Minibinder designs against a rhodanese-like protein

The target was the rhodanese-like domain-containing protein from Marinigracilibium pacificum.

Target sequence: MGIFSSNAQSEVQSTSFNFLLKTMLEHSVEEINADEALRRPDALFLDTRTFDEFAVSHIPASNWVGYEEFELEKLEDVNKETTIIVYCSIGYRSEKITEKLVEAGFTNVYNLYGGIFEWVNRSYPIVDSYGNPTEQIHAYNRKWGVWLSRGEKIYQ

Starting binder sequence: QEEESEEELEEEVIRAAREFFKNNPDAFENLIDGNFTKGDFFEFLRFLLGKYPKDSPLFKYIFLIFFILYGDEDSDDEEFLELFKLLQ

Structure prediction before any mutation:
Amino acid sequence: MGIFSSNAQSEVQSTSFNFLLKTMLEHSVEEINADEALRRPDALFLDTRTFDEFAVSHIPASNWVGYEEFELEKLEDVNKETTIIVYCSIGYRSEKITEKLVEAGFTNVYNLYGGIFEWVNRSYPIVDSYGNPTEQIHAYNRKWGVWLSRGEKIYQ
Amino acid sequence: QEEESEEELEEEVIRAAREFFKNNPDAFENLIDGNFTKGDFFEFLRFLLGKYPKDSPLFKYIFLIFFILYGDEDSDDEEFLELFKLLQ
């Protein structure tokens, strides 16, 4: 029935965006919705997008770790029980990074379902590289940009 | 039908989509890269037509998804018109 999609755990506002995510992701790791992530101010947010995407804007206080640039050594001083929320644009790249964290023994890690796109679609705050509020969001390209319903889309 | 029937339909289409992409890794790579073409979509549609009768309610959702993905590009696209005719 709907039990494997769960329900309250994996949800974005757009039905078509949800269809994409349900199809595209392996759901191999714990997922967290944007509204719950907003309520976890103690979580360590890891941004797995490119630095250019991060520099346009990111979730406040995020740590940029990249996807191709990611190395577990960047987290060697982080307690294995730390709440970590990993994100990218929609959740694909960050799912792969979250899998690596689970394999490395991190026990409280989540993939942000719908990524920063859903965060922005819900009108949650994002900041530029100086920490100032912004409406700008790197949309990658026109095809990915269709999943972003708010913000000033930057395609570069 | 009822609301549960629609949810069951969505789940079945998701399973079929996942099956398609497992068997078509180049199409999946295009999806990931944001380069899922109209041709890729048509191949997916052809796959679904091999599994479901064309009067299945799932095809109205497929048409909607196509429109969301490609509707602002070309309203006159021959592939779009072919899709529309197929679902008539």

Every structure and binding outcome here was computed, not measured in an experiment.

1. A17L+F28L was made on the starting binder, the initial reference. In helix 1, A17 had rested against target T23, and in helix 2, F28 against target M24. Predicted affinity decreased sharply, and no reliable complex emerged. Leucine may have been too bulky at position 17, though losing the aromatic ring at 28 could also have mattered.

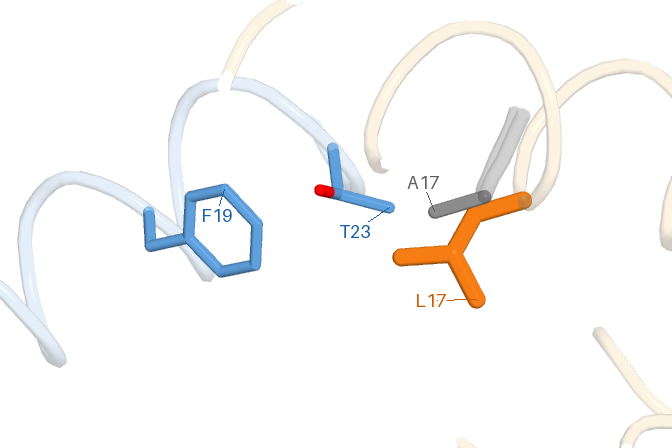
A17L beside target F19 and T23, with the old side chain gray, the new one orange and target residues blue. Here and below, any dashes link polar atoms that lie close in one sampled model; some don't hold up in repeat predictions, and the text doesn't count them.

2. Y70H+E73M changed two partners of target K143: Y70 in helix 4 had packed against it, and loop residue E73 had formed a salt bridge with it. The design ranked worse and was dropped. Its placement was uncertain, but methionine cannot pair with a lysine's charge, which offered a possible explanation.

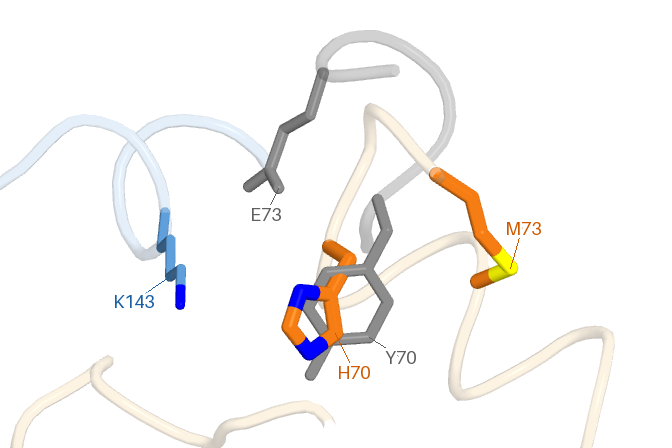
Y70H+E73M near target K143.

3. N35S+Y70R replaced a loop asparagine that had grazed target N141 and the tyrosine lying against target K143. The pair was predicted to be very harmful. No dependable binding mode was found; arginine may have been repelled by the lysine, although its effect was not isolated.

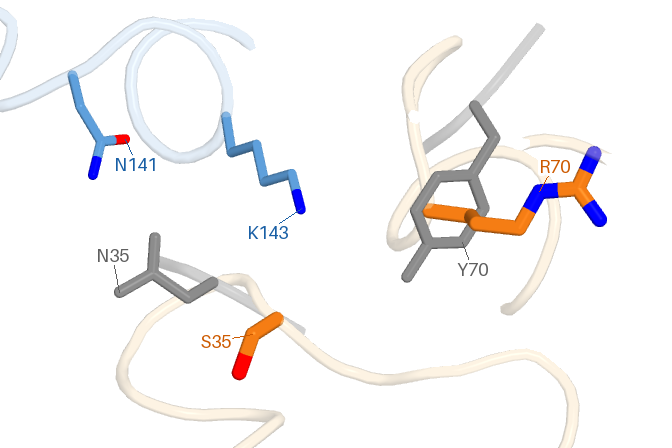
N35S+Y70R with target N141 and K143.

4. A17Q+I32T altered the alanine facing target T23 and a helix 2 isoleucine that had contacted target M24 and Y92 while its backbone hydrogen-bonded to target W144. This design ranked far below the reference and could not be placed reliably. Crowding at 17 and a polar hydroxyl in the hydrophobic contact at 32 were both plausible causes.

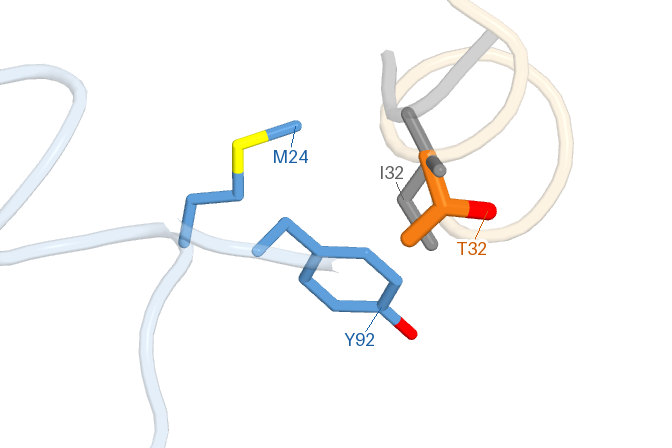
I32T overlaid on the reference pose, with target M24 and Y92.

5. E10D+I65K shortened a helix 1 glutamate that had brushed target N18 and replaced a helix 4 isoleucine packed against target F19. Predicted affinity decreased, so the starting binder remained the reference. The bound arrangement was unresolved, but burying a charged lysine beside F19 may have been costly.

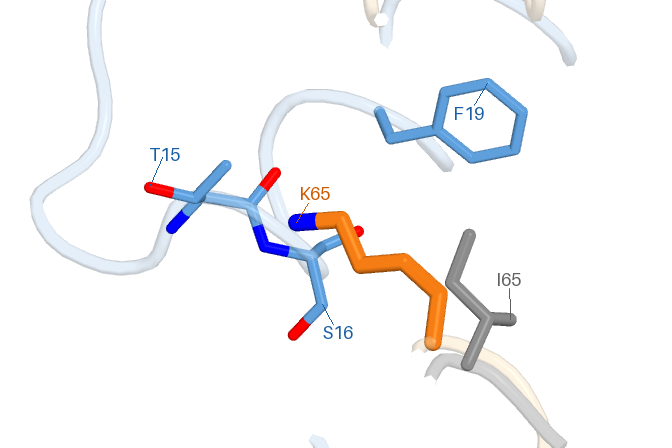
I65K overlaid on the reference pose, with target T15, S16 and F19.

6. I14V+L69M involved helices 1 and 4. I14 had touched target F19 and K22, while L69 had met target W147 and made a backbone hydrogen bond to target K143. The design ranked better and became the reference. V14 and M69 kept the packing contacts, but that hydrogen bond disappeared, as did binder Y70's packing against K143. These contacts did not explain the gain, though flexible methionine may have fitted the tryptophan more comfortably.

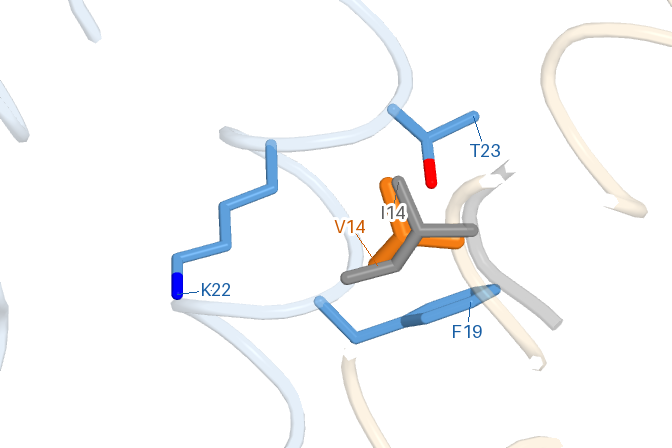
I14V beside target F19, K22 and T23.

7. G34D+E73Y changed two loop residues. G34 had lightly touched target N141, K143 and W144, and E73 had held the salt bridge to K143. A large decrease in predicted affinity followed, with no trustworthy complex. There may have been too little room for a side chain at 34, and removing the charge at 73 could have added to the cost.

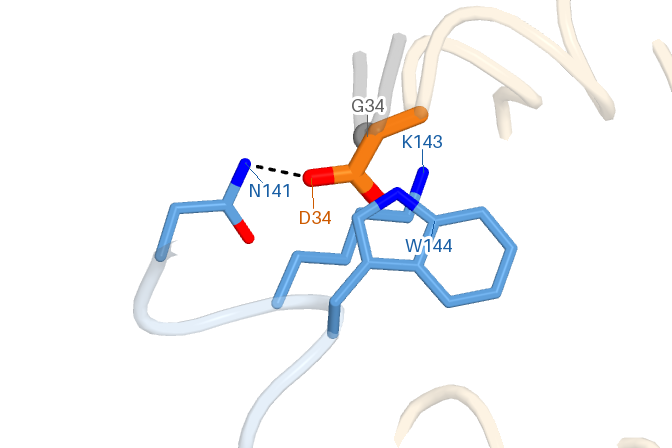
G34D near target N141, K143 and W144.

8. E7Y+L31Q replaced a helix 1 residue with no persistent target contact and a helix 2 leucine that had lain against target L20 and M24. The substitutions were predicted to be strongly harmful and were discarded. The binder's position was uncertain; polar glutamine was probably a poor match for that hydrophobic patch.

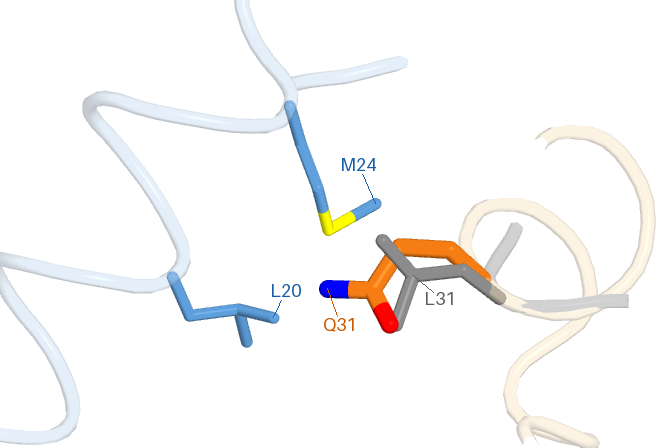
L31Q overlaid on the reference pose, with target L20 and M24.

9. R18K+M69F altered the helix 1 arginine, which had packed against target T23 and hydrogen-bonded to the backbone of target K22 and L25, and the methionine on target W147. The design ranked worse. K18 retained T23 and L25 but lost the bond to K22, while F69 still met W147. Binder A17 also lost contact with target F19, and binder Y61 with target T15. Lysine probably bridged backbone carbonyls less well than arginine's broad guanidinium group, though the rigid ring at 69 may have contributed.

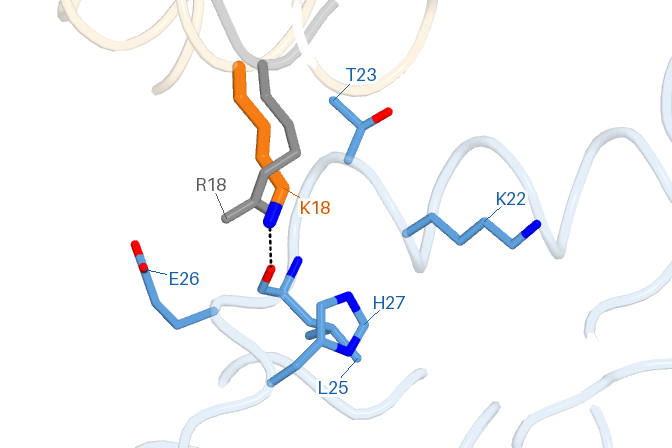
R18K with target K22, T23, L25, E26 and H27.

10. V13G+I32V trimmed a helix 1 valine that had contacted target F19 and the isoleucine on target M24 and Y92. Predicted affinity increased, and both substitutions were carried forward. G13 scarcely reached F19, while V32 preserved its packing and the backbone bond to target W144. New contacts joined binder F28 to target Y92 and binder I62 to target F19, and binder R18 gained a hydrogen bond to the backbone of target T23. Smaller residues may have let the helices settle closer.

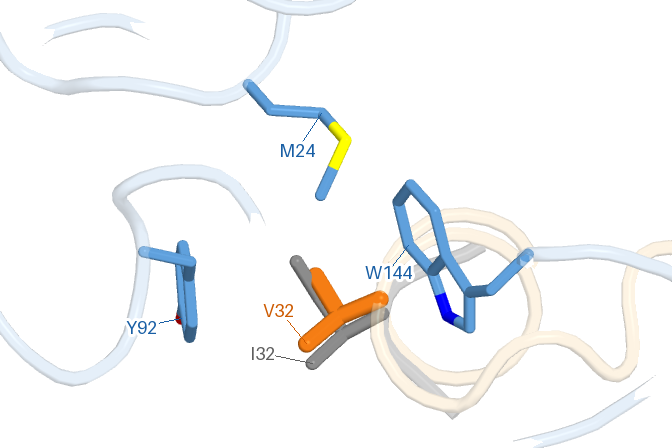
I32V beside target M24, Y92 and W144.

11. A17S+E43D changed the alanine, by then touching target F19 and T23, and a helix 3 glutamate without a stable target contact. The pair was predicted to be helpful and entered the reference. S17 packed only against T23, and D43 remained unengaged. Binder L31 gained a backbone hydrogen bond to target W144 but left target L20; binder Y61 bonded to the backbone of target T15; and binder E10 traded a salt bridge with target K22 for packing against F19. Serine was probably small enough to fit where leucine and glutamine were not.

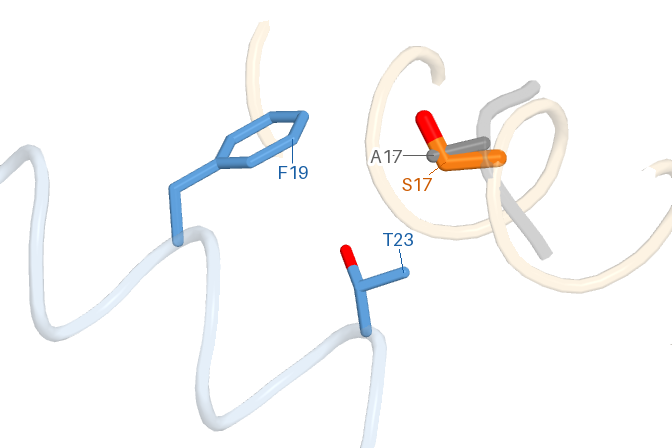
A17S beside target F19 and T23.

12. E10L+L31F+F36M+Y61F combined four substitutions. E10 had contacted target F19, L31 had touched target M24 and bonded to target W144, and loop residue F36 had lacked a lasting target contact. Y61 in helix 4 had met F19 and hydrogen-bonded to the backbone of target T15 and S16. Predicted affinity increased, making this the reference. F31 kept its backbone bond and packed against target L20, M24 and W144, while F61 lay against T15, S16 and F19. L10 only skimmed the target, and M36 stayed clear. Binder I68 lost target W147, and binder Y70 exchanged a backbone bond to target K143 for packing. Fuller hydrophobic coverage by F31 was a plausible reason, but no substitution was tested alone.

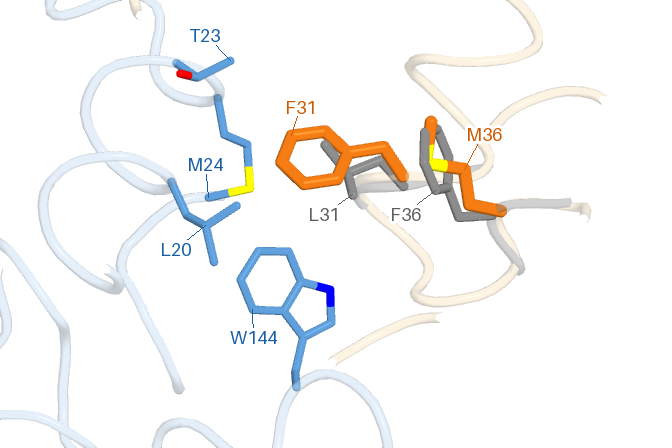
L31F+F36M with target L20, T23, M24 and W144.

13. I65S+Y70F replaced the isoleucine, now contacting target S16, F19, L20 and W147, and the tyrosine on target K143. The pair was predicted to be harmless but offered no clear gain, so the reference stood. S65 hydrogen-bonded to S16 and touched only S16 and F19, while F70 kept K143. Binder E7 bonded to target Q9, binder L10 packed against target F19 and K22, and binder M69 lost L20. The new contacts may have offset the lost packing, and the tyrosine hydroxyl appeared dispensable.

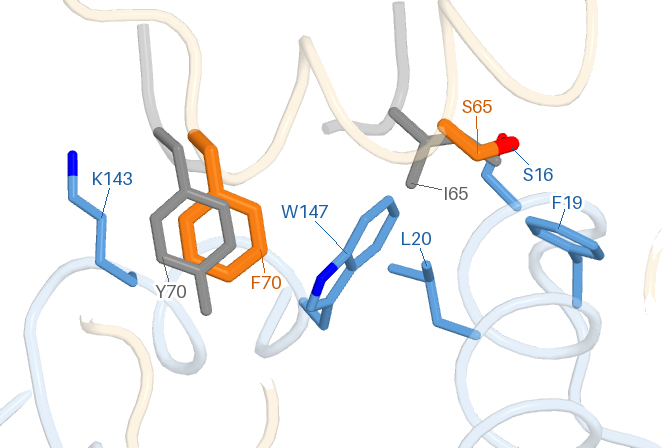
I65S+Y70F with target S16, F19, L20, K143 and W147.

14. G34V+I62L altered the loop glycine bordering target N141, K143 and W144, and a helix 4 isoleucine on target F19. The design ranked far worse. V34 packed against W144 and made a backbone bond to K143, and L62 retained F19. However, the backbone bonds from binder V32 to W144 and binder D33 to N141 vanished, along with binder F66's contact with target L20. Taken with G34D, this suggested that a side chain at 34 displaced the neighbouring backbone.

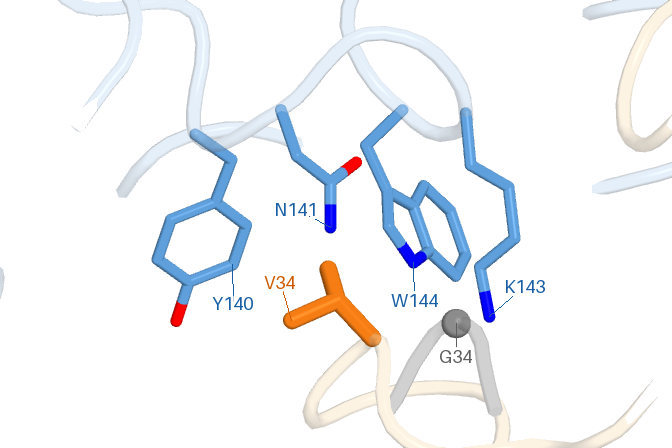
G34V near target Y140, N141, K143 and W144.

15. D26K+I68A reversed a helix 2 charge that had no regular target partner and shortened a helix 4 residue resting on target V146. Predicted affinity was essentially unchanged, and neither substitution was kept. K26 found no partner, A68 hardly reached V146, and binder F31 lost its backbone bond to target W144. The V146 contact probably contributed little.

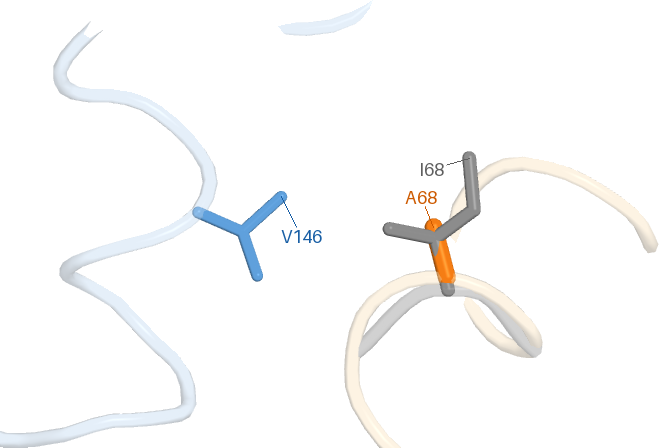
I68A beside target V146.

16. E7I+R18Y+F31S+D33Y spanned helices 1 and 2. E7 had made no consistent contact, whereas R18 had bonded to the backbone of target K22, T23 and L25. F31 had covered target L20, M24 and W144, and the D33 backbone had bonded to target N141. Predicted affinity decreased greatly, and no credible complex formed. Losing both the arginine's hydrogen bonds and the aromatic packing at 31 was a likely cause.

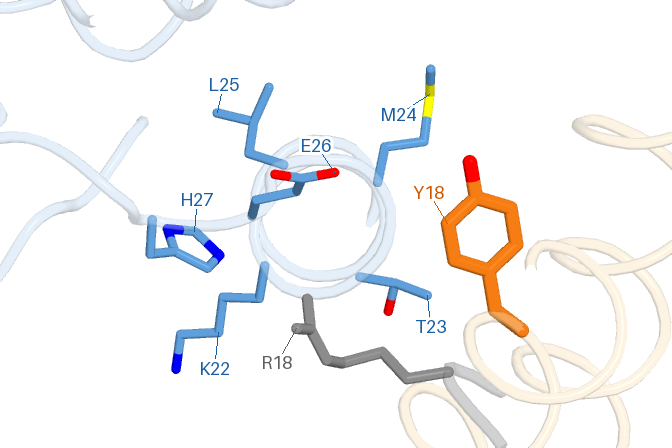
R18Y beside the target stretch from K22 to H27.

Design 12 was the best overall, ranking far better than the start with a confidently modelled interface. It carried E10L+V13G+I14V+A17S+L31F+I32V+F36M+E43D+Y61F+L69M.

Final binder sequence: QEEESEEELLEEGVRASREFFKNNPDAFENFVDGNMTKGDFFDFLRFLLGKYPKDSPLFKFIFLIFFIMYGDEDSDDEEFLELFKLLQ

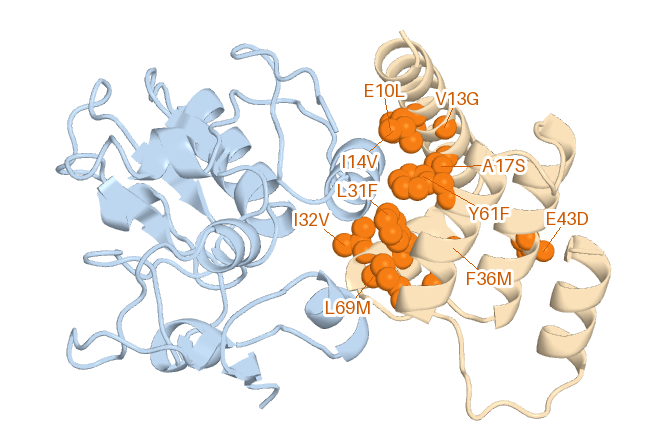
The final complex, with the target pale blue, the binder pale orange and side chains that differ from the start as orange spheres.

The predictions favored hydrophobic coverage of target F19, L20, M24, Y92, W144 and W147, although substitutions always came in groups, so individual preferences remained inferences. On the binder, that meant a large nonpolar residue such as phenylalanine at 31, valine at 14 and 32, aromatic rings at 28 and 61, and methionine at 69. Around that core, they favored a small residue at 17, arginine at 18 to hold the target backbone, and glycine at 34 to preserve nearby backbone bonds. Near target K143, they favored tyrosine or phenylalanine at binder position 70 and glutamate at 73. The changes to avoid were bulk at 17, side chains at 34, polar residues at 31 or 32, and positive charge at 65 or 70.